The target is a bacterial phosphodiester glycosidase domain-containing protein.

Target sequence: MKSIVYFFLPLLLFFTLSSCKQEIKNEDRFVICQVNPEKESIRLYWKNKDHKILGSIARLKDEVESGHEELLFAMNGGMFEPDHTPKGLYIENFKILKPVDSLPGSGNFYLPPNGVLYITRNRKAGIVTTQQYRQNSLIRYATQSGPMLLMDGKINPLFQKDSKNLNIRNGVGILENGELIFAMSKKEISFYTFARLFKELGCRNALYLDGYVSRTYLPEKNWLQKDGDFGVIIGVTRAQQSLDK

Starting minibinder: DEAAIRRFAERIERRYGREVARLLRDLYRLGDPGGPSFEDIERRLRSLDDSDLQDLLQDMYDFMDRHYNPRVDELVRLAYREYEERRRRRRR

Backbone model:
């Protein structure tokens, strides 16, 4: 009886310490936010109620707060043209504001394959390649971006482990249970290293959002970037429940 | 734009050496008397190892995100064709 207790106790302690060290290691290199779209309010934003481009997380925060909500997380949410219109598919509140772009081209948006992040009326999320994407009336939000980082658990074959192509990177992955993982690197890293993060976190698919203008607002982890000059912004909000001044 | 392409060529030279950076300069002479042919450019791309070819593609795609340049676009297409050819030959 006593020897069995000692055996289980060291095993439990080792497991919990190993999991803690892994989590701390990732937080040293990345800003990470896991979102359950079924329980949390996740939206895509481009323009305010007056049809002016938001552009920055600070302006998104002001817009959200004017609507009596609190901004819990934000990240630039896809690539855009010089006039800040979204590149490729953009759906906001069931309205298709930009059609899907299935054409070849140059720039990271076209680094093959690109893909789509979508949220449905039923609060389900998906990340699929552009070729796999099927438009339907249930799609409430969508943003197209590229390249795909991870596809069916496999890193995009264009990425090399010893790559010299290093940038600050942001992206989104999806777990088997349908929850989203948003991540931004704190230092310049390769596509391969970034894709490997999503694979190690258990994501099935992952999509690159943008490397040149990456910003993340995540106050619960004391990461407070609010600047930027973007097109689409991803935001997670909640209703203001407390009026504490 | 010309400042952006100059800075890009300098970055390519630092990462891959002078011979790879010369690919960008030689594209502006493509078809000129004494300049390179498409075959010459393709041969030089074929001489890159897989890591350098794939990184060069990524660097050019990064550049094209912010600075459309028709000569870099031509090099992208030639380099991507070589990448696809290598992938097809490997078959798994």
């Amino acid at each position: 009886m006593k020897s069995i207790v000692y055996f289980f106790l060291p095993l439990l302690l080792f497991f919990t310490l190993s999991s803690c060290k892994q989590e701390i290691k990732n937080e040293d290199r990345f800003v990470i936010c896991q979102v359950n779209p079924e329980k949390e309010s996740i939206r895509l934003y481009w323009k305010n109620k007056d049809h002016k481009i938001l552009g920055s997380i600070a302006r998104l925060k002001d817009e959200v707060e004017s609507g009596h909500e609190e901004l819990l997380f934000a990240m630039n949410g896809g690539m855009f043209e010089p006039d800040h219109t979204p590149k490729g598919l953009y759906i906001e509140n069931f309205k298709i504001l930009k059609p899907v772009d299935s054409l070849p081209g140059s720039g990271n948006f076209y680094l093959p394959p690109n893909g789509v992040l979508y949220i449905t009326r039923n609060r389900k999320a998906g990340i699929v390649t552009t070729q796999q994407y099927r438009q339907n009336s249930l799609i409430r939000y969508a943003t197209q971006s590229g390249p795909m980082l991870l596809m069916d658990g496999k890193i995009n074959p264009l990425f090399q482990k010893d790559s010299k192509n290093l940038n600050i990177r942001n992206g989104v992955g999806i777990l088997e249970n349908g929850e989203l993982i948003f991540a931004m690197s704190k230092k310049e890293i390769s596509f391969y290293t970034f894709a490997r993060l999503f694979k190690e976190l258990g994501c099935r698919n992952a999509l690159y959002l943008d490397g040149y203008v990456s910003r993340t607002y995540l106050p619960e982890k004391n990461w407070l970037q609010k600047d930027g000059d973007f097109g689409v912004i991803i935001g997670v909000t909640r209703a203001q429940q407390s009026l504490d001044k | 734009d010309e400042a952006a392409i100059r800075r890009f060529a300098e970055r390519i030279e630092r990462r891959y050496g002078r011979e790879v950076a010369r690919l960008l300069r030689d594209l502006y002479r493509l078809g000129d008397p004494g300049g390179p042919s498409f075959e010459d450019i393709e041969r030089r791309l074929r001489s890159l190892d897989d890591s350098d070819l794939q990184d060069l593609l990524q660097d050019m795609y990064d550049f094209m995100d912010r600075h459309y340049n028709p000569r870099v676009d031509e090099l992208v297409r030639l380099a991507y064709r070589e990448y696809e050819e290598r992938r097809r030959r490997r078959r798994r």

All structures and binding outcomes here come from computed models of the complex, not from measurements.

## Mutant 1: positions 52 and 54

The binder takes tyrosine in place of Asp52, which has no steady contact, and tryptophan in place of Gln54, which hydrogen-bonds to the target's Gln160 and the backbone of Pro157 and Leu158. This variant is predicted to be a weaker binder than the starting design, which remains the working design. Tyr52 grazes the target's Lys164. Trp54 spreads along the target's loop but keeps only its hydrogen bond to Leu158, so lost polar contacts may outweigh the added surface.

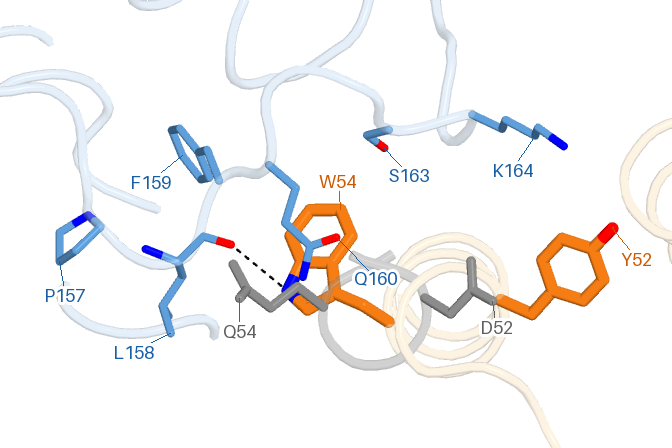
Tryptophan at 54 and tyrosine at 52 near target Pro157–Gln160 and Lys164, with old side chains gray, new ones orange and target residues blue. Here and below, any dashes link polar atoms that lie close in one sampled model; the description keeps to bonds found in a majority of the models.

## Mutant 2: position 54

Lysine goes in place of the binder's Gln54, the same loop-binding glutamine. Compared with the working design, this is predicted to reduce affinity sharply. No reliable complex emerges, leaving the cause unclear.

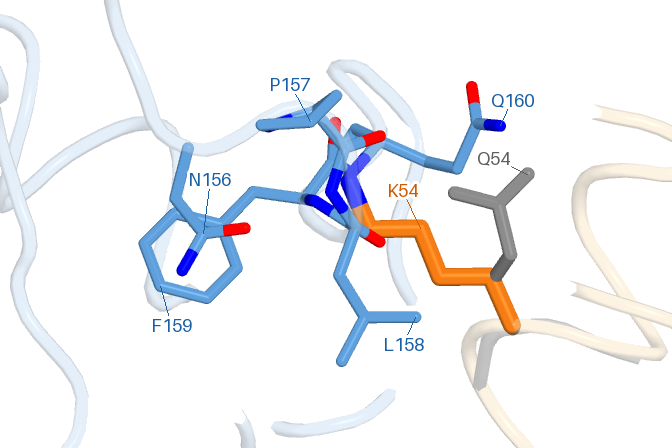
Lysine at 54, laid onto the working design's pose, beside target Asn156–Gln160.

## Mutant 3: position 66

Isoleucine goes in place of the binder's Arg66, which rests against the target's Tyr212. The binder is expected to grip about as tightly as before, and the mutation is not kept. Ile66 also meets Tyr212, suggesting that this contact needs no positive charge.

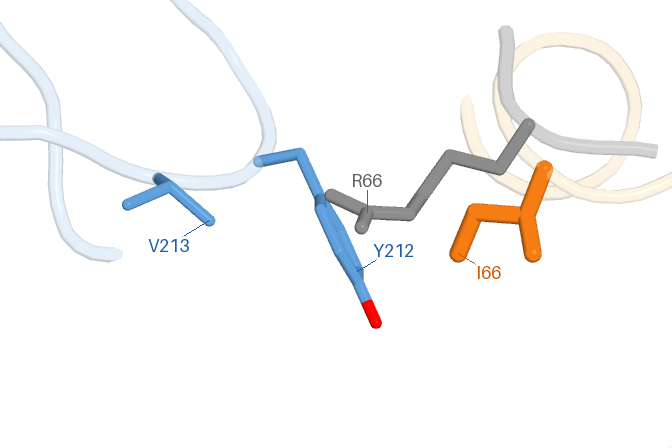
Isoleucine at 66 beside target Tyr212 and Val213.

## Mutant 4: positions 57 and 65

The binder takes tyrosine in place of Leu57, which brushes the target's Leu158, and glutamate in place of Asp65, which hydrogen-bonds to the target's Asn108 and contacts Gly107 and Tyr212. It is predicted to stick worse than the working design. The binder shifts, leaving Tyr57 skimming the target's Ser106 and Gly107, and Glu65 skimming Tyr212. Either larger side chain could be displacing the helix.

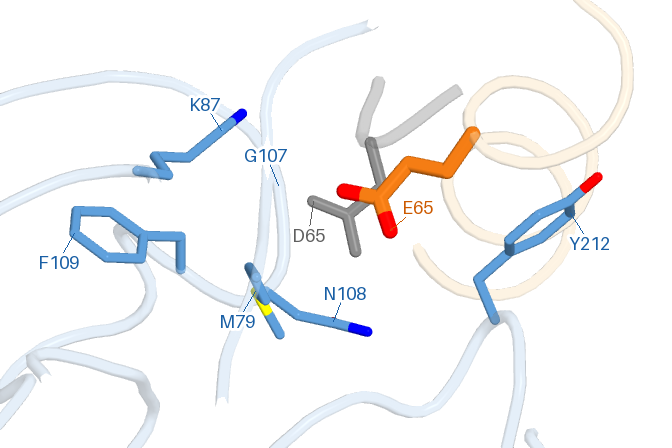
Glutamate at 65 near target Gly107, Asn108 and Tyr212.

## Mutant 5: positions 52 and 65

The binder takes serine in place of the unengaged Asp52 and leucine in place of Asp65, a partner of the target's Asn108. Its predicted grip is far looser than before. The model finds no dependable arrangement. Leucine's side chain cannot hydrogen-bond to Asn108, a plausible cost, though neither mutation is isolated.

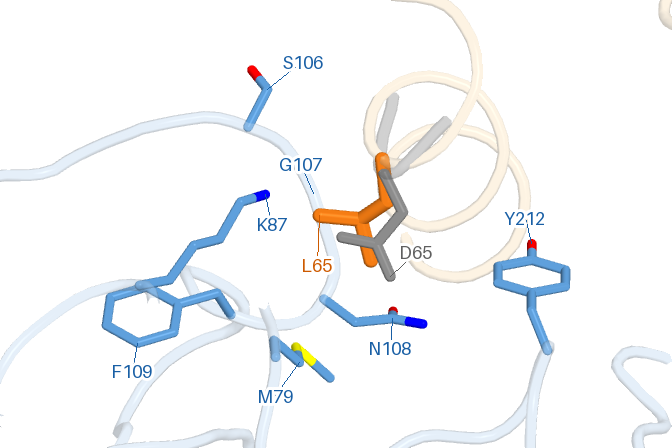
Leucine at 65, laid onto the working design's pose, near target Gly107, Asn108 and Tyr212.

## Mutant 6: positions 55 and 65

The binder takes asparagine in place of Asp55, which hydrogen-bonds to the target's Ser163 and Lys164 backbone, and serine in place of Asp65, beside the target's Asn108. This variant is predicted to be a stronger binder and becomes the working design. Asn55 and the binder's Ser51 now hydrogen-bond to the target's Asp162, while Ser65 keeps the bond to the Asn108 backbone. Both new side chains are neutral and polar, which may lower the cost of shedding water.

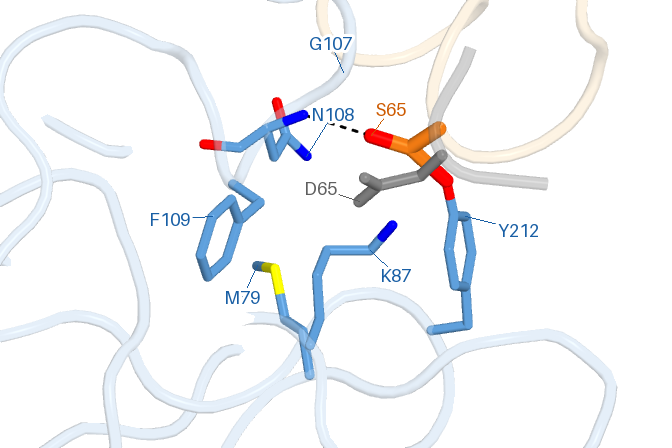
Serine at 65 near target Gly107, Asn108 and Tyr212.

## Mutant 7: positions 55 and 64

Aspartate returns in place of the binder's Asn55, which contacts the target's Gln160 and Asp162, and alanine goes in place of Met64, which touches the target's Ser106. The pair is predicted to preserve affinity and is not kept. Asp55 recovers its earlier partners, and Ala64 still reaches Ser106. This hints that Ser65 matters more than Asn55, though the alanine clouds the comparison.

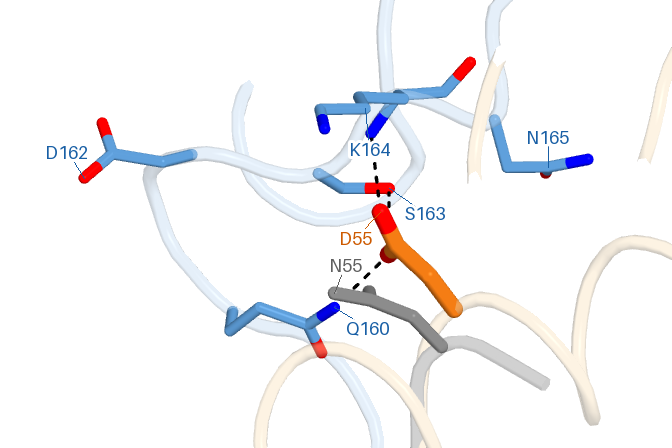
Aspartate at 55 beside target Gln160 and Asp162–Asn165.

## Mutant 8: positions 15 and 58

The binder takes tryptophan in place of both Arg15, which hydrogen-bonds to the target's Lys164 backbone, and Gln58, which bonds to the target's Leu158 backbone and touches Phe159. It is expected to grip far more loosely than the working design. Its placement becomes uncertain. The large rings may not fit, but either could be responsible.

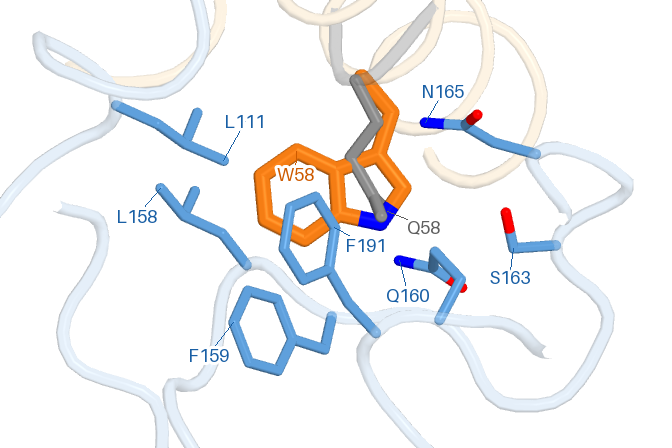
Tryptophan at 58 among target Leu111, Leu158, Phe159, Asn165 and Phe191.

## Mutant 9: positions 62 and 87

The binder takes glutamate in place of Asp62, which hydrogen-bonds to the target's Asn108 and touches Asn165, and leucine in place of Arg87, which lies against the target's Pro157. It is predicted to stick worse than the working design. Glu62 bonds to the target's Asn108 and Asn167, while the binder's Arg66 loses its own bond to Asn167 and Leu87 finds no lasting partner. The longer acid or the lost proline contact could account for this.

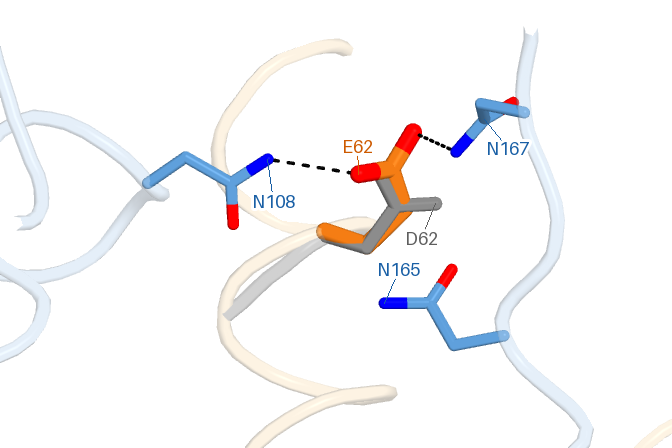
Glutamate at 62 beside target Asn108, Asn165 and Asn167.

## Mutant 10: position 73

Arginine goes in place of the binder's Asp73, which hydrogen-bonds to the target's Ser106. The predicted grip is much looser than before. No trustworthy complex forms in the model. Serine probably favors a short hydrogen-bond acceptor here over a long, positive donor.

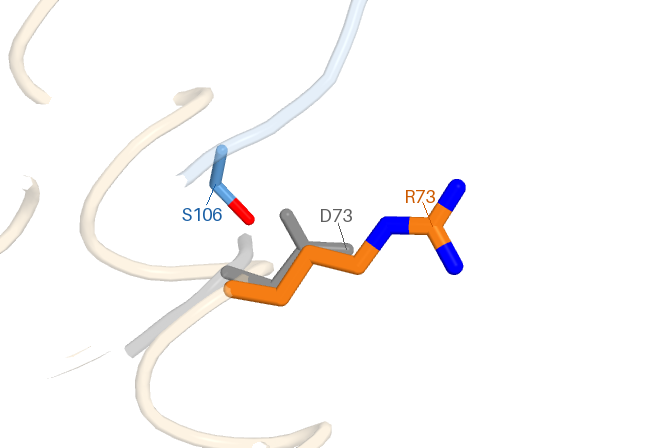
Arginine at 73 near target Ser106.

## Mutant 11: position 59

Glutamate goes in place of the binder's Asp59, now only just reaching the target's Asn165. This variant is predicted to be a stronger binder and becomes the working design. Glu59 hydrogen-bonds to both the side chain and the backbone of Asn165, and the binder's Tyr16 engages the target's Lys164. The charge is unchanged, so the reach of one extra methylene is the likely benefit.

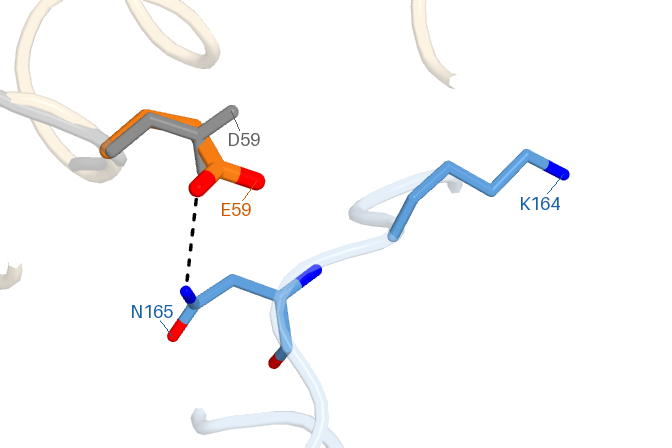
Glutamate at 59 beside target Lys164 and Asn165.

## Mutant 12: positions 62 and 65

The binder takes tryptophan in place of Asp62, which hydrogen-bonds to the target's Asn108 and Asn165, and asparagine in place of Ser65, which bonds to the Asn108 backbone. Compared with the working design, the pair is predicted to reduce affinity greatly. The model cannot place the binder reliably. A bulky ring could disrupt this polar network, though Asn65 may contribute.

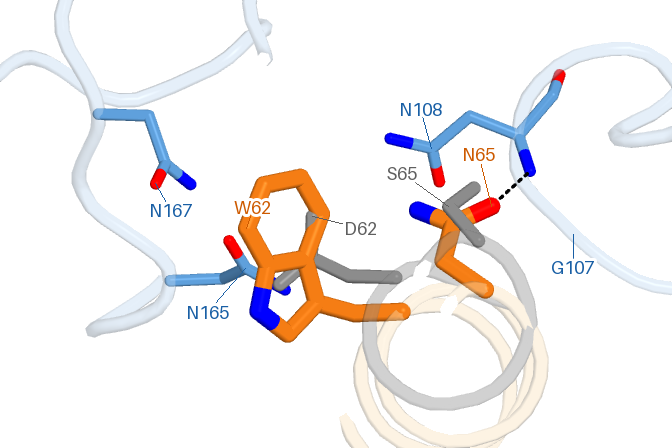
Tryptophan at 62 and asparagine at 65 near target Gly107, Asn108, Asn165 and Asn167.

## Mutant 13: positions 61 and 64

The binder takes leucine in place of Tyr61, which covers the target's Ser106, Gly107 and Tyr110–Pro112, and tyrosine in place of Met64, beside Ser106. It is expected to grip far more loosely than the working design. No convincing complex appears. Leucine may cover too little of this patch, or Tyr64 may crowd it.

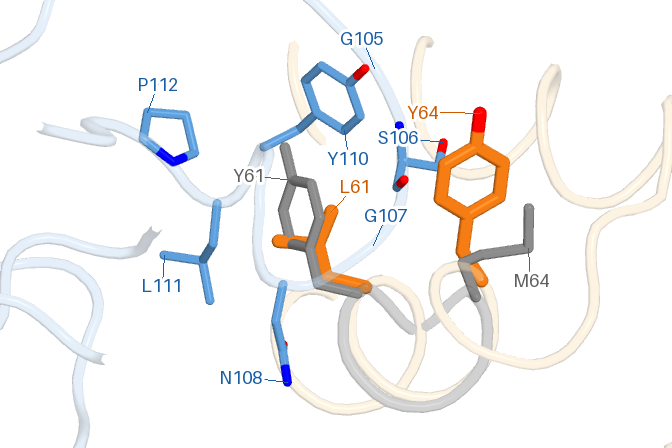
Leucine at 61 and tyrosine at 64, laid onto the working design's pose, near target Gly105–Asn108 and Tyr110–Pro112.

## Mutant 14: position 83

Arginine goes in place of the binder's Tyr83, which leans on the target's Leu158. The binder is predicted to stick much worse than the working design. Its position on the target is unresolved. A flexible, charged chain is probably a poorer partner for leucine than an aromatic ring.

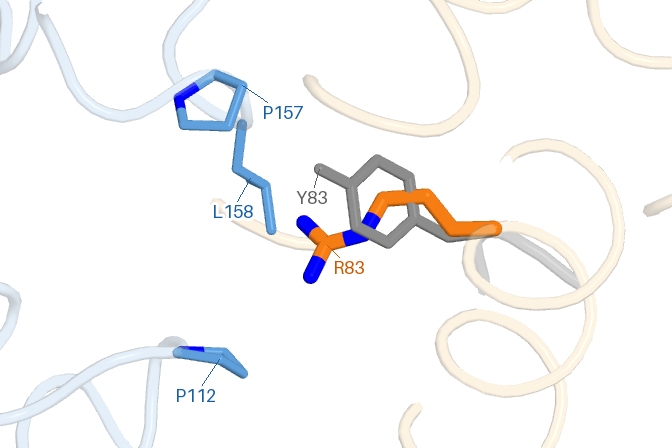
Arginine at 83, laid onto the working design's pose, near target Pro112, Pro157 and Leu158.

## Mutant 15: position 51

Lysine goes in place of the binder's Ser51, which hydrogen-bonds to the target's Asp162. The predicted grip is far looser than before. Despite its opposite charge, Lys51 makes no steady contact, and the binder's Asn55 also loses Asp162. A short hydroxyl side chain seems better placed to hold this acid.

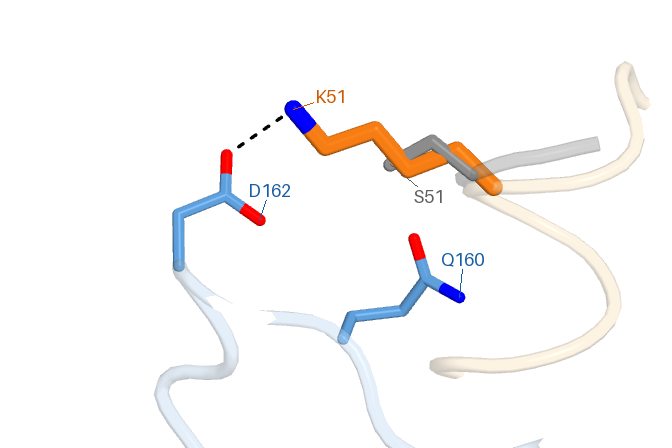
Lysine at 51 near target Gln160 and Asp162.

## Mutant 16: positions 54 and 58

The binder takes lysine in place of Gln54, which contacts the target's Pro157 backbone and Gln160, and isoleucine in place of Gln58, which bonds to the target's Asn165 and touches Phe191. This variant is predicted to be a stronger binder and becomes the working design. Lys54 keeps the Pro157 bond and adds contact with Leu158. Ile58 nestles among the target's Leu111, Leu158, Phe159, Asn165 and Phe191, a largely hydrophobic pocket that plausibly suits it. Lys54 alone fares badly in mutant 2, which points toward Ile58, but the rest of the binder also differs.

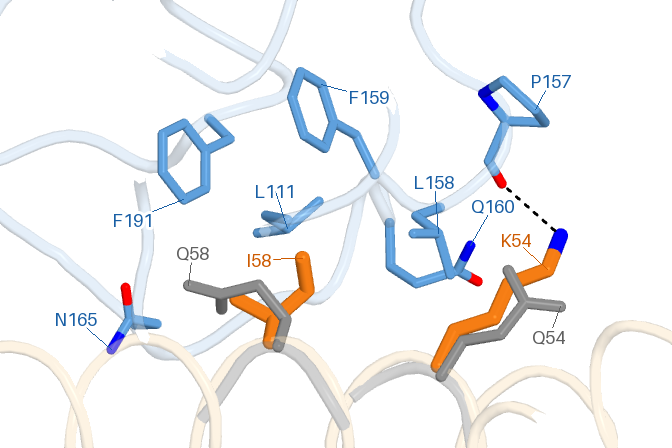
Isoleucine at 58 and lysine at 54 among target Leu111, Pro157–Gln160, Asn165 and Phe191.

## Mutant 17: positions 8 and 58

The binder takes leucine in place of Phe8, which has no steady target contact, and valine in place of Ile58, in the hydrophobic pocket. The pair is predicted to reduce affinity and is not kept. Val58 retains the target's Asn165 and Phe191 but loses Leu111, Leu158 and Phe159, so it probably underfills the pocket. Leu8 stays off the target, though an indirect effect is possible.

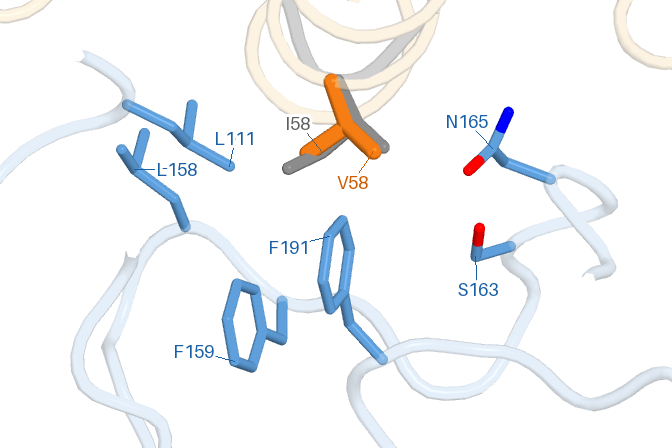
Valine at 58 among target Leu111, Leu158, Phe159, Asn165 and Phe191.

## What this target wants

The best design is mutant 16, carrying Lys54, Asn55, Ile58, Glu59 and Ser65. It is predicted to bind far better than the starting design.

Final sequence: DEAAIRRFAERIERRYGREVARLLRDLYRLGDPGGPSFEDIERRLRSLDDSDLKNLLIEMYDFMSRHYNPRVDELVRLAYREYEERRRRRRR

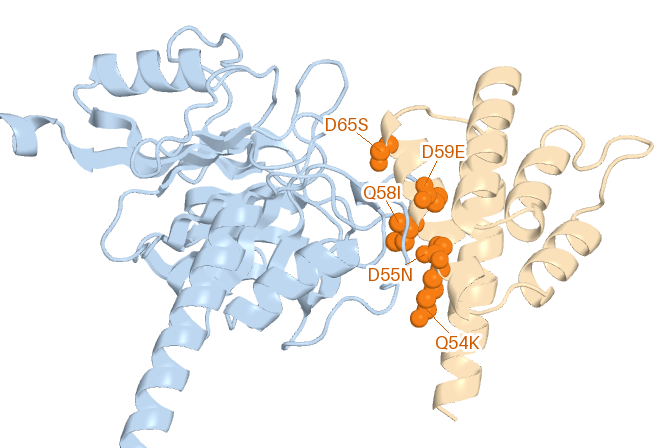
The final complex, with the target pale blue, the binder pale orange and side chains that differ from the start as orange spheres.

The binder's fourth helix carries most of the interface. The predictions favor isoleucine at 58 for the pocket around the target's Phe159 and Phe191, with aromatic rings at 61 and 83 against the target's Tyr110–Pro112 and Leu158.

Around these, they favor polar side chains of matched length: Ser51 for the target's Asp162, Glu59 for Asn165, Asp62 and Ser65 for Asn108, and Asp73 for Ser106. Positions 55, 64 and 66 appear more tolerant, while Lys54 is supported only alongside Ile58.

They disfavor long positive side chains at 51, 73 and 83. On the less certain evidence of paired mutations, they also argue against tryptophan at 54, 58 or 62, valine at 58, and glutamate or leucine at 65.